Our target is a bacterial protein annotated as containing the dimerisation and phosphoacceptor domain of a signal transduction histidine kinase. The site is mostly helical, with greasy leucine, isoleucine, methionine and phenylalanine side chains set among acidic ones. We approach it with a nanobody, numbering both chains sequentially rather than by an antibody scheme.

Here is the target: MKNESTESGFDELMRLSRQFTRQQQEHTAKERQREEQGKKVQGVLQGLKELTVSMAIEQLKPVATPEIMRKVSALRGQKGTEDLRKLISNLAYDLEKNIDLISTSTPGMAPLTRSMKTLNILMDLYFSLH

And here is the starting nanobody: QVQLQESGGGLVQAGGSLRLSCAASGRIDSLRAIGWFRQAPGKEREFVTAIYWSGDSTNYADSVKGRFTISRDNAKNTAYLQMNSLKPEDTAVYYCAGNETYLMRLQKLYAYWGQGTQVTVSS

Backbone model:
């Protein structure tokens, strides 16, 4: 099954994915104490999220698969980012599994693929929603 | 295009320390990570460490964990490699490299490379 050596980029992204989840849980605990004060702030943050998701959709159009486009579009109506975290994790896993097939002909310099560009946009989106 | 310029290499006694710098210029908004690689004489280039530009996530090769620390100063567009407890086996040319992806350990994904700086650790 595994084609990776010591520590793969997949392991790095899986650790990052777990880190995102943990940071979100810790932030949520602190935010619970402020929820009643911040209902107006929550409305503004939801609007900013929807704008940010719309901008990411425009960046994704030339590179993402239709399935990814559907999943990102669905984020507009959601309050959390769990589906985005899952999408990132799945894409990173697939990229790591297939990286040797993509890059064997260009040692020392690998062009960005459509999937890597998609991952970049999704990760950029995740960081901008935090 | 991104340009990378290393500095800080030199000769140091075993157990000593050095700090390398990597200054980035050009279209640095395309970078997602900065990494350090090294190549000892007669050996293949190997991953040492990397850091994301926009987060605190770092990655270290097992051989340097606990001794090396990577950091960045985005106001100066510079990454730093603090190397402590240096050993003769750390002797190598150290390269700074720029990556437009979030996959930090894969050398083939680093599109931009500095010229390298020699680090020599004497016993």
């Amino acid at each position: 099954m595994k084609n990776e050596s010591t520590e793969s980029g997949f392991d790095e992204l899986m650790r990052l994915s777990r880190q995102f989840t943990r940071q979100q849980q810790e932030h949520t605990a602190k935010e619970r104490q402020r929820e009643e004060q911040g209902k107006k702030v929550q409305g503004v943050l939801q609007g900013l999220k929807e704008l940010t998701v719309s901008m990411a959709i425009e960046q994704l159009k030339p590179v993402a698969t239709p399935e990814i486009m559907r999943k990102v579009s669905a984020l507009r109506g959601q309050k959390g980012t769990e589906d985005l975290r899952k999408l990132i994790s799945n894409l990173a896993y697939d990229l790591e599994k297939n990286i040797d097939l993509i890059s064997t002909s260009t040692p020392g310099m690998a062009p960005l693929t459509r999937s890597m560009k998609t991952l970049n946009i999704l990760m950029d989106l995740y960081f901008s929603l935090h | 295009q991104v340009q990378l310029q290393e500095s800080g290499g030199g000769l140091v006694q075993a157990g000593g320390s050095l700090r390398l710098s990597c200054a980035a210029s050009g279209r640095i908004d395309s970078l997602r990570a900065i990494g350090w690689f090294r190549q000892a004489p007669g050996k293949e280039r190997e991953f040492v460490t990397a850091i994301y530009w926009s987060g605190d996530s770092t990655n270290y090769a097992d051989s340097v964990k606990g001794r090396f620390t990577i950091s960045r100063d985005n106001a100066k567009n510079t990454a730093y490699l603090q190397m402590n407890s240096l050993k003769p086996e750390d002797t190598a040319v150290y390269y700074c490299a720029g990556n437009e992806t979030y996959l930090m350990r894969l050398q083939k994904l680093y599109a931009y490379w500095g010229q390298g700086t020699q680090v020599t650790v004497s016993s």

Every structure and every change in binding we discuss is computed, not measured. At the start, the binder's CDR3 loop supplies most of the contacts, with help from CDR1 and CDR2. Each trial makes one or more replacements in the best design so far and is compared with it.

## Trial 1: Y102V

We begin in CDR3 with Y102V. The binder's Tyr102 lies against the target's Asn120, Met123 and Phe127, and hydrogen-bonds to Asp124. The variant is predicted to bind far more weakly, and it finds no reliable position on the target. Valine has neither the broad ring nor the hydroxyl, so it probably leaves this surface uncovered.

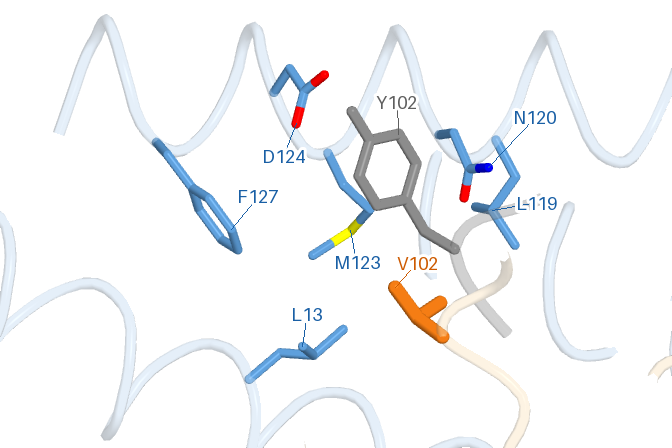
Y102V beside the target's Asn120, Met123, Asp124 and Phe127, with the old side chain gray, the new one orange and target residues blue. Throughout, dashed lines are the polar contacts of just the one model drawn; a bond that most other predictions lack is treated as absent in the text.

## Trial 2: Y102R

Y102R exchanges that same tyrosine for a long, positive side chain. It comes out far behind in the prediction, with no trustworthy complex to inspect. Arginine could in principle pair with the target's Asp124, but charge apparently cannot substitute for the tyrosine's fit against Met123 and Phe127.

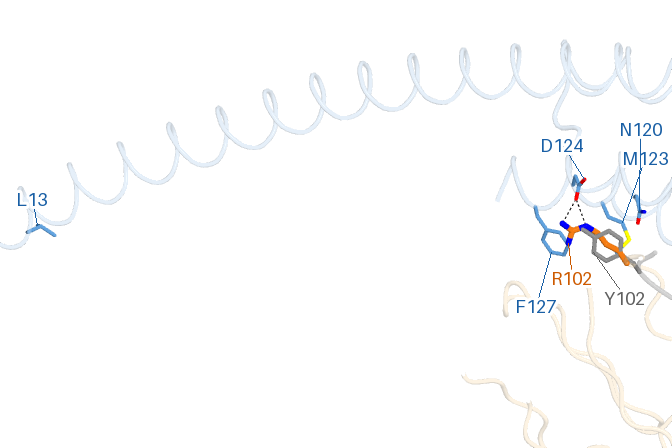
Y102R with the target's Asn120, Met123, Asp124 and Phe127.

## Trial 3: L109F

Further along CDR3, L109F replaces a leucine that nestles against the target's Ile99 and Met116. This is predicted to impair binding severely, and the binder's placement becomes uncertain. Both side chains are hydrophobic, so shape is the likely issue: a rigid ring may not fit where the branched leucine does.

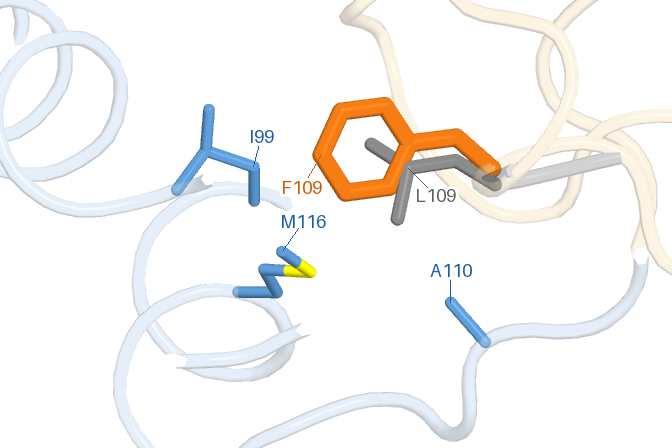
L109F overlaid on the earlier design's pose, near the target's Ile99 and Met116.

## Trial 4: S54R and S57P

Now we move to CDR2, with S54R and S57P. The binder's Ser54 only grazes the target's Phe127, while Ser57 hydrogen-bonds to Gln19. The pair is predicted to bind more tightly, and becomes the best design so far.

Arg54 forms a salt bridge with the target's Asp124, and Pro57 trades the serine's hydrogen bond for contact with Phe127. A positive charge suits the aspartate and a nonpolar ring suits the phenylalanine, so either or both could account for the gain.

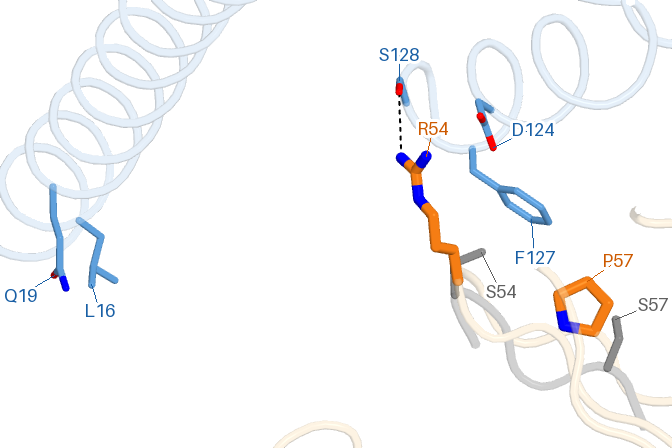
S54R and S57P with the target's Gln19, Asp124 and Phe127.

## Trial 5: T101V

T101V swaps a hydroxyl for a methyl on a CDR3 residue that rests on the target's Met116. The variant is predicted to bind more weakly, so we keep threonine. Val101 still touches Met116, and the binder's Tyr102 gains a backbone hydrogen bond to the target's Asn120, while the binder's Leu109 loses Met116. These mixed changes do not clearly explain the result.

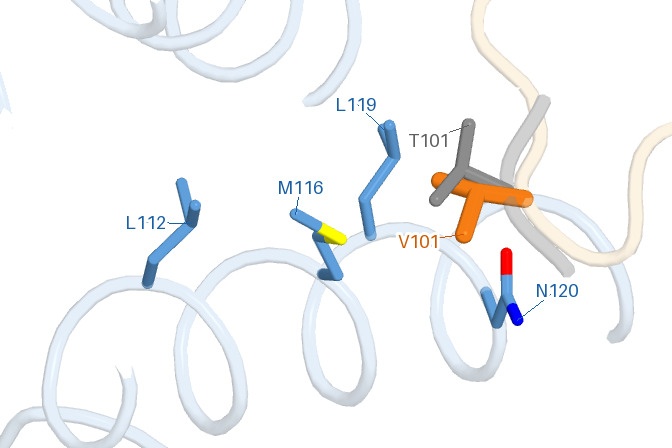
T101V among the target's Leu112, Met116, Leu119 and Asn120.

## Trial 6: A111S

A111S adds a hydroxyl to a CDR3 alanine that touches the target's Met109. Predicted binding is essentially unchanged, and alanine stays. Ser111 makes no lasting contact, and the binder's Leu103 lets go of the target's Glu96. Neither lost contact seems to carry much weight here.

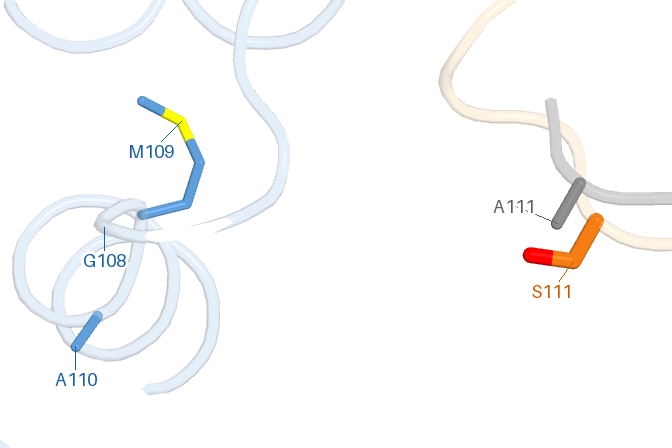
A111S near the target's Gly108, Met109 and Ala110.

## Trial 7: R32T and Y102W

R32T and Y102W alter two partners of the target's Asp124: Arg32 in CDR1 makes a salt bridge to it, and Tyr102 a hydrogen bond. Together they come out far behind in the prediction, without a dependable binding position. Threonine gives up the charge, and tryptophan is bulkier than tyrosine and lacks its hydroxyl. Either could be responsible.

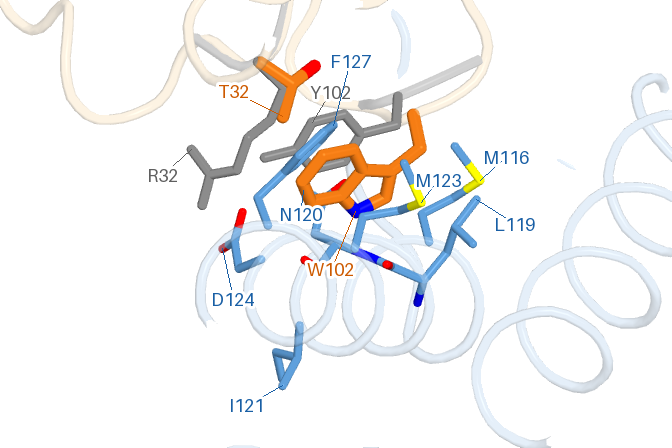
R32T and Y102W overlaid on the earlier design's pose, near the target's Asn120, Met123, Asp124 and Phe127.

## Trial 8: R32N and A111F

R32N puts a neutral amide in place of the arginine paired with the target's Asp124, and A111F enlarges the alanine beside the target's Met109. The predicted result is much weaker binding, and no convincing complex emerges. The missing salt bridge may be the cause, or the new ring may be crowded; we cannot separate them.

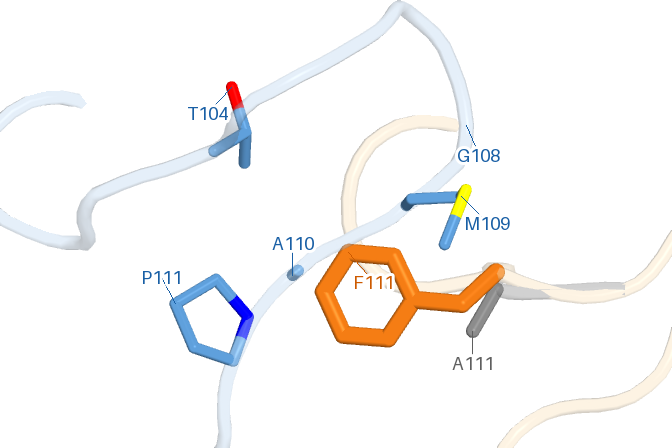
A111F overlaid on the earlier design's pose, near the target's Gly108, Met109 and Ala110.

## Trial 9: R32K, R105G and L106K

Next come R32K, R105G and L106K. The binder's Arg32 pairs with the target's Asp124, Arg105 has no steady partner, and Leu106 lies along the target's Glu96 and Ile99. The combination is predicted to improve binding, and we carry all three replacements forward.

Lys32 keeps the salt bridge and also touches the target's Asn120, while the binder's Arg54 gains a hydrogen bond to the backbone of Asp124. Lys106 keeps the leucine's contacts and brings a positive tip near the target's acidic Glu96 and Asp100, which plausibly helps. Gly105 has no steady contact, though it may let the loop relax. No single replacement can claim the credit.

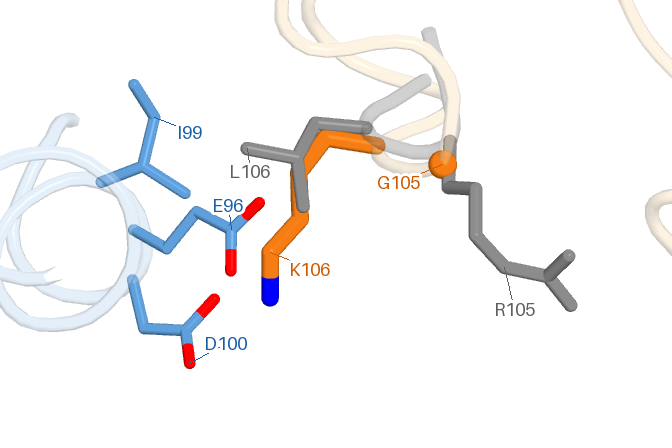
L106K and R105G with the target's Glu96, Ile99 and Asp100.

## Trial 10: Y102F and L103Y

Y102F removes the hydroxyl that bonds to the target's Asp124. Its companion, L103Y, replaces a leucine tucked among the target's Ala92, Leu95, Glu96 and Leu119. This design is predicted to bind far more weakly, and where it sits is unclear. The lost hydrogen bond may matter, but a tyrosine wedged into the leucine's space could equally be the problem.

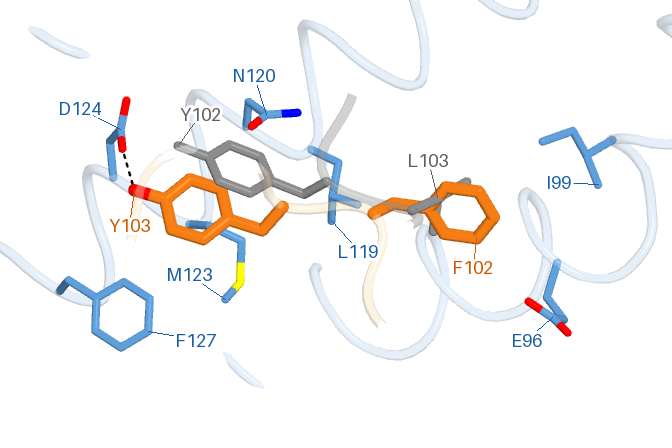
Y102F and L103Y with the target's Glu96, Leu119, Met123, Asp124 and Phe127.

## Trial 11: Y52M

Back in CDR2, Y52M replaces a tyrosine that now leans on the target's Met123 and Phe127. The prediction comes out about level, so we retain Tyr52. Met52 reaches the same partners, the binder shifts, and its Thr101 settles against the target's Met116. Nonpolar contact seems sufficient at position 52, with or without a ring.

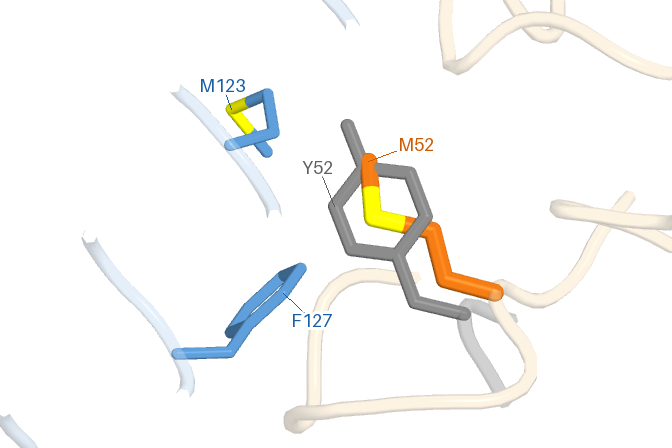
Y52M against the target's Met123 and Phe127.

## Trial 12: T101V

We return to T101V, now in a design that includes Lys32, Gly105 and Lys106. Here the binder's Thr101 only brushes the target's Leu112, Met116 and Asn120. The variant comes out ahead in the prediction and becomes the best design so far.

Val101 sits against Met116 and the binder shifts, bringing its Lys108 and Leu109 onto the target's Met109. The binder's Leu109 loses Met116, just as in trial 5, so that loss cannot by itself explain the earlier setback. Valine's value apparently depends on the surrounding residues and the position they allow the binder to adopt.

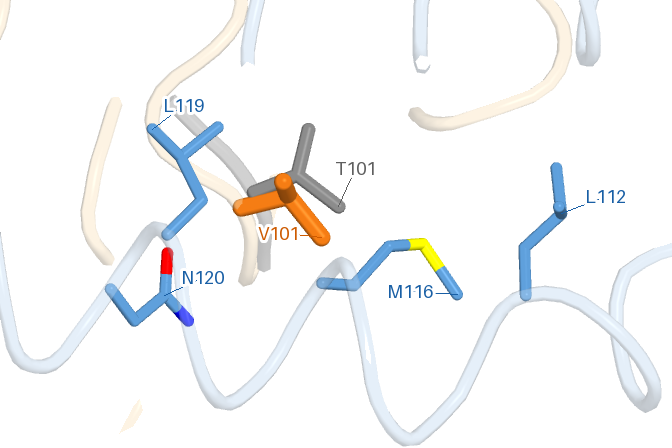
T101V with the target's Leu112, Met116, Leu119 and Asn120.

## Trial 13: D29S

D29S removes a negative charge from CDR1, at a residue with no persistent target contact. Predicted binding hardly moves, and we keep aspartate. Ser29 does not engage the target either, so the position is probably too far away to matter much.

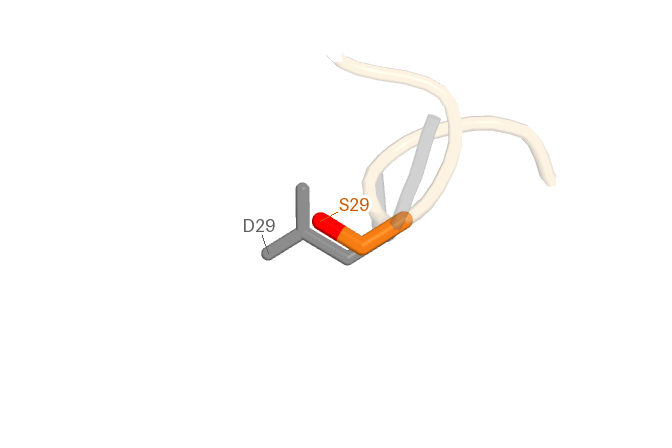
D29S, with no target residue close enough to be drawn.

## Trial 14: K108Q

K108Q neutralises a CDR3 lysine that touches the target's Met109 and hydrogen-bonds to the backbone of the target's Ile102. The two designs are predicted to bind about equally well, so lysine remains. Gln108 lies against the target's Ile99, Ser103 and Met109, while the binder's Leu109 loses Met109. Gains and losses may balance, and the charge appears dispensable.

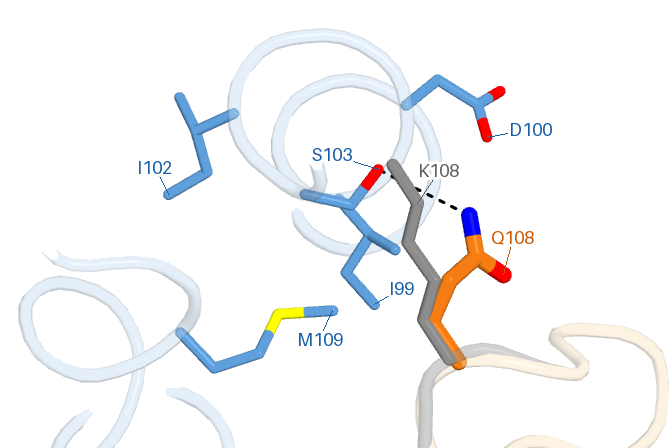
K108Q among the target's Ile99, Ile102, Ser103 and Met109.

## Trial 15: Y102T, K106L and K108W

Here we combine Y102T, K106L and K108W. The binder's Tyr102 spans the target's Asn120, Met123, Asp124 and Phe127. Lys106 by now forms a salt bridge with the target's Asp100, and Lys108 contacts the target's Ile102 and Met109.

The set is predicted to impair binding greatly, leaving no credible arrangement of the two proteins. Threonine resembles the valine of trial 1, making it a natural suspect, but the lost charge at 106 and added bulk at 108 could contribute.

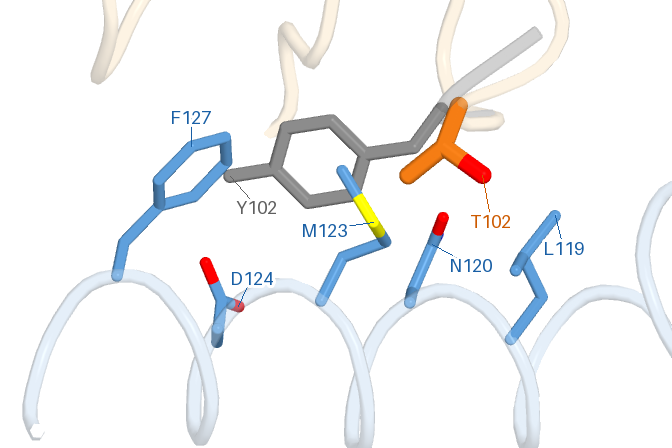
Y102T overlaid on the earlier design's pose, near the target's Asn120, Met123, Asp124 and Phe127.

## Trial 16: K32R, Y102T and K106R

Y102T now accompanies K32R and K106R, which replace the lysines paired with the target's Asp124 and Asp100, respectively. The variant falls far behind in the prediction and cannot be placed reliably. Both positive charges are preserved, and the starting design already accommodated Arg32. Losing Tyr102 is therefore the likeliest cause, though it is not isolated here.

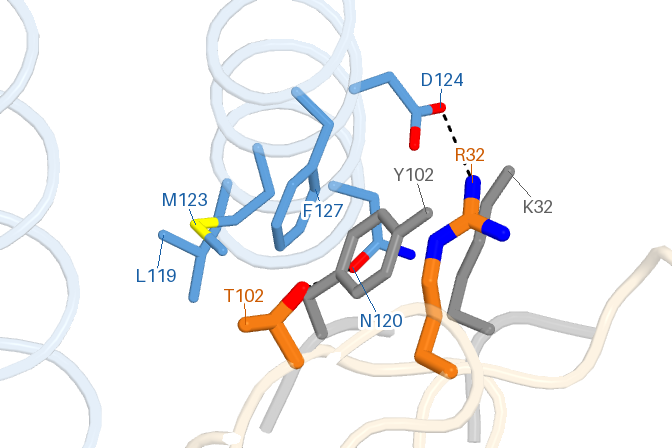
Y102T and K32R with the target's Asn120, Met123, Asp124 and Phe127.

## Trial 17: G55D, P57S and K106W

G55D and P57S change CDR2 beside the target's Phe127, which Gly55 skims and Pro57 rests on. K106W replaces the lysine that runs past the target's Glu96 and Ile99 to Asp100. Much weaker binding is predicted, with no settled position for the binder. Polar side chains may suit Phe127 poorly, and tryptophan cannot make the salt bridge, but their shares are unknown.

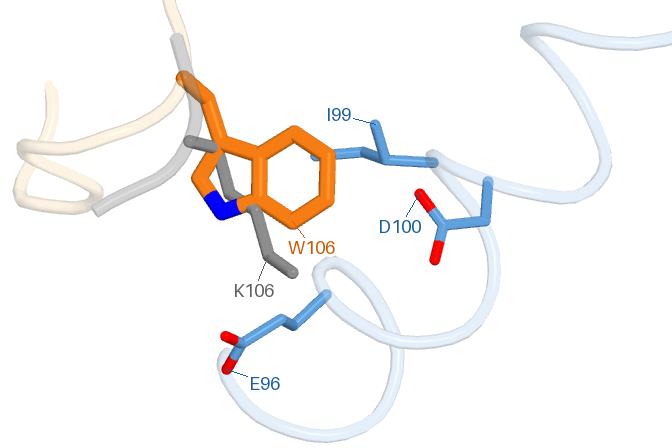
K106W with the target's Glu96, Ile99 and Asp100.

## What this target wants

The best design overall comes from trial 12 and carries R32K, S54R, S57P, T101V, R105G and L106K. It is predicted to bind far more tightly than the starting nanobody, and its interface is modelled with confidence.

Here is its sequence: QVQLQESGGGLVQAGGSLRLSCAASGRIDSLKAIGWFRQAPGKEREFVTAIYWRGDPTNYADSVKGRFTISRDNAKNTAYLQMNSLKPEDTAVYYCAGNEVYLMGKQKLYAYWGQGTQVTVSS

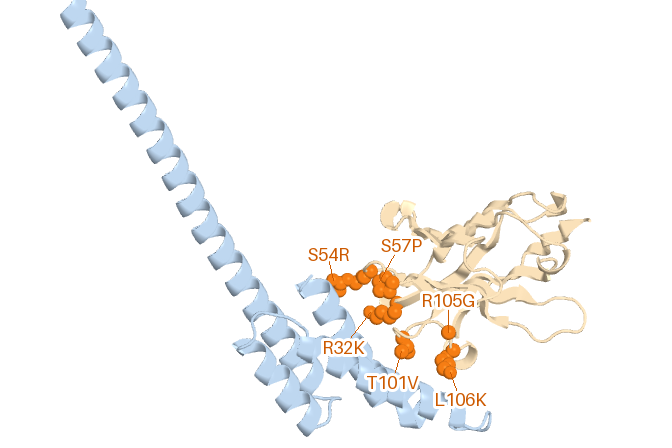
The whole final complex, with the target pale blue, the binder pale orange and side chains that differ from the start as orange spheres.

Above all, the predictions favor tyrosine at binder position 102, with its ring across the target's Asn120, Met123 and Phe127 and its hydroxyl bonded to Asp124. Every design that replaces it falls far behind, although only valine and arginine are tested alone.

They also favor positive side chains facing the target's acids: the binder's Lys32 and Arg54 at Asp124, and Lys106 at Asp100. Those residues arrive in combinations, so their individual worth remains uncertain.

The remaining surface appears to want well-fitted nonpolar contact. The binder's Pro57 and either tyrosine or methionine at 52 cover the target's Phe127, Leu103 meets the target's Ala92 and Leu119, and Leu109 meets the target's Ile99 and Met109. Val101 suits the target's Met116, but is favored only in the later background. Binder positions 29, 108 and 111 tolerate the modest polar replacements tried.

The predictions argue against giving up the binder's Tyr102 or putting phenylalanine at its position 109. More tentatively, since these changes come in groups, they discourage neutralising position 32 or introducing large aromatic side chains at 103, 106, 108 and 111.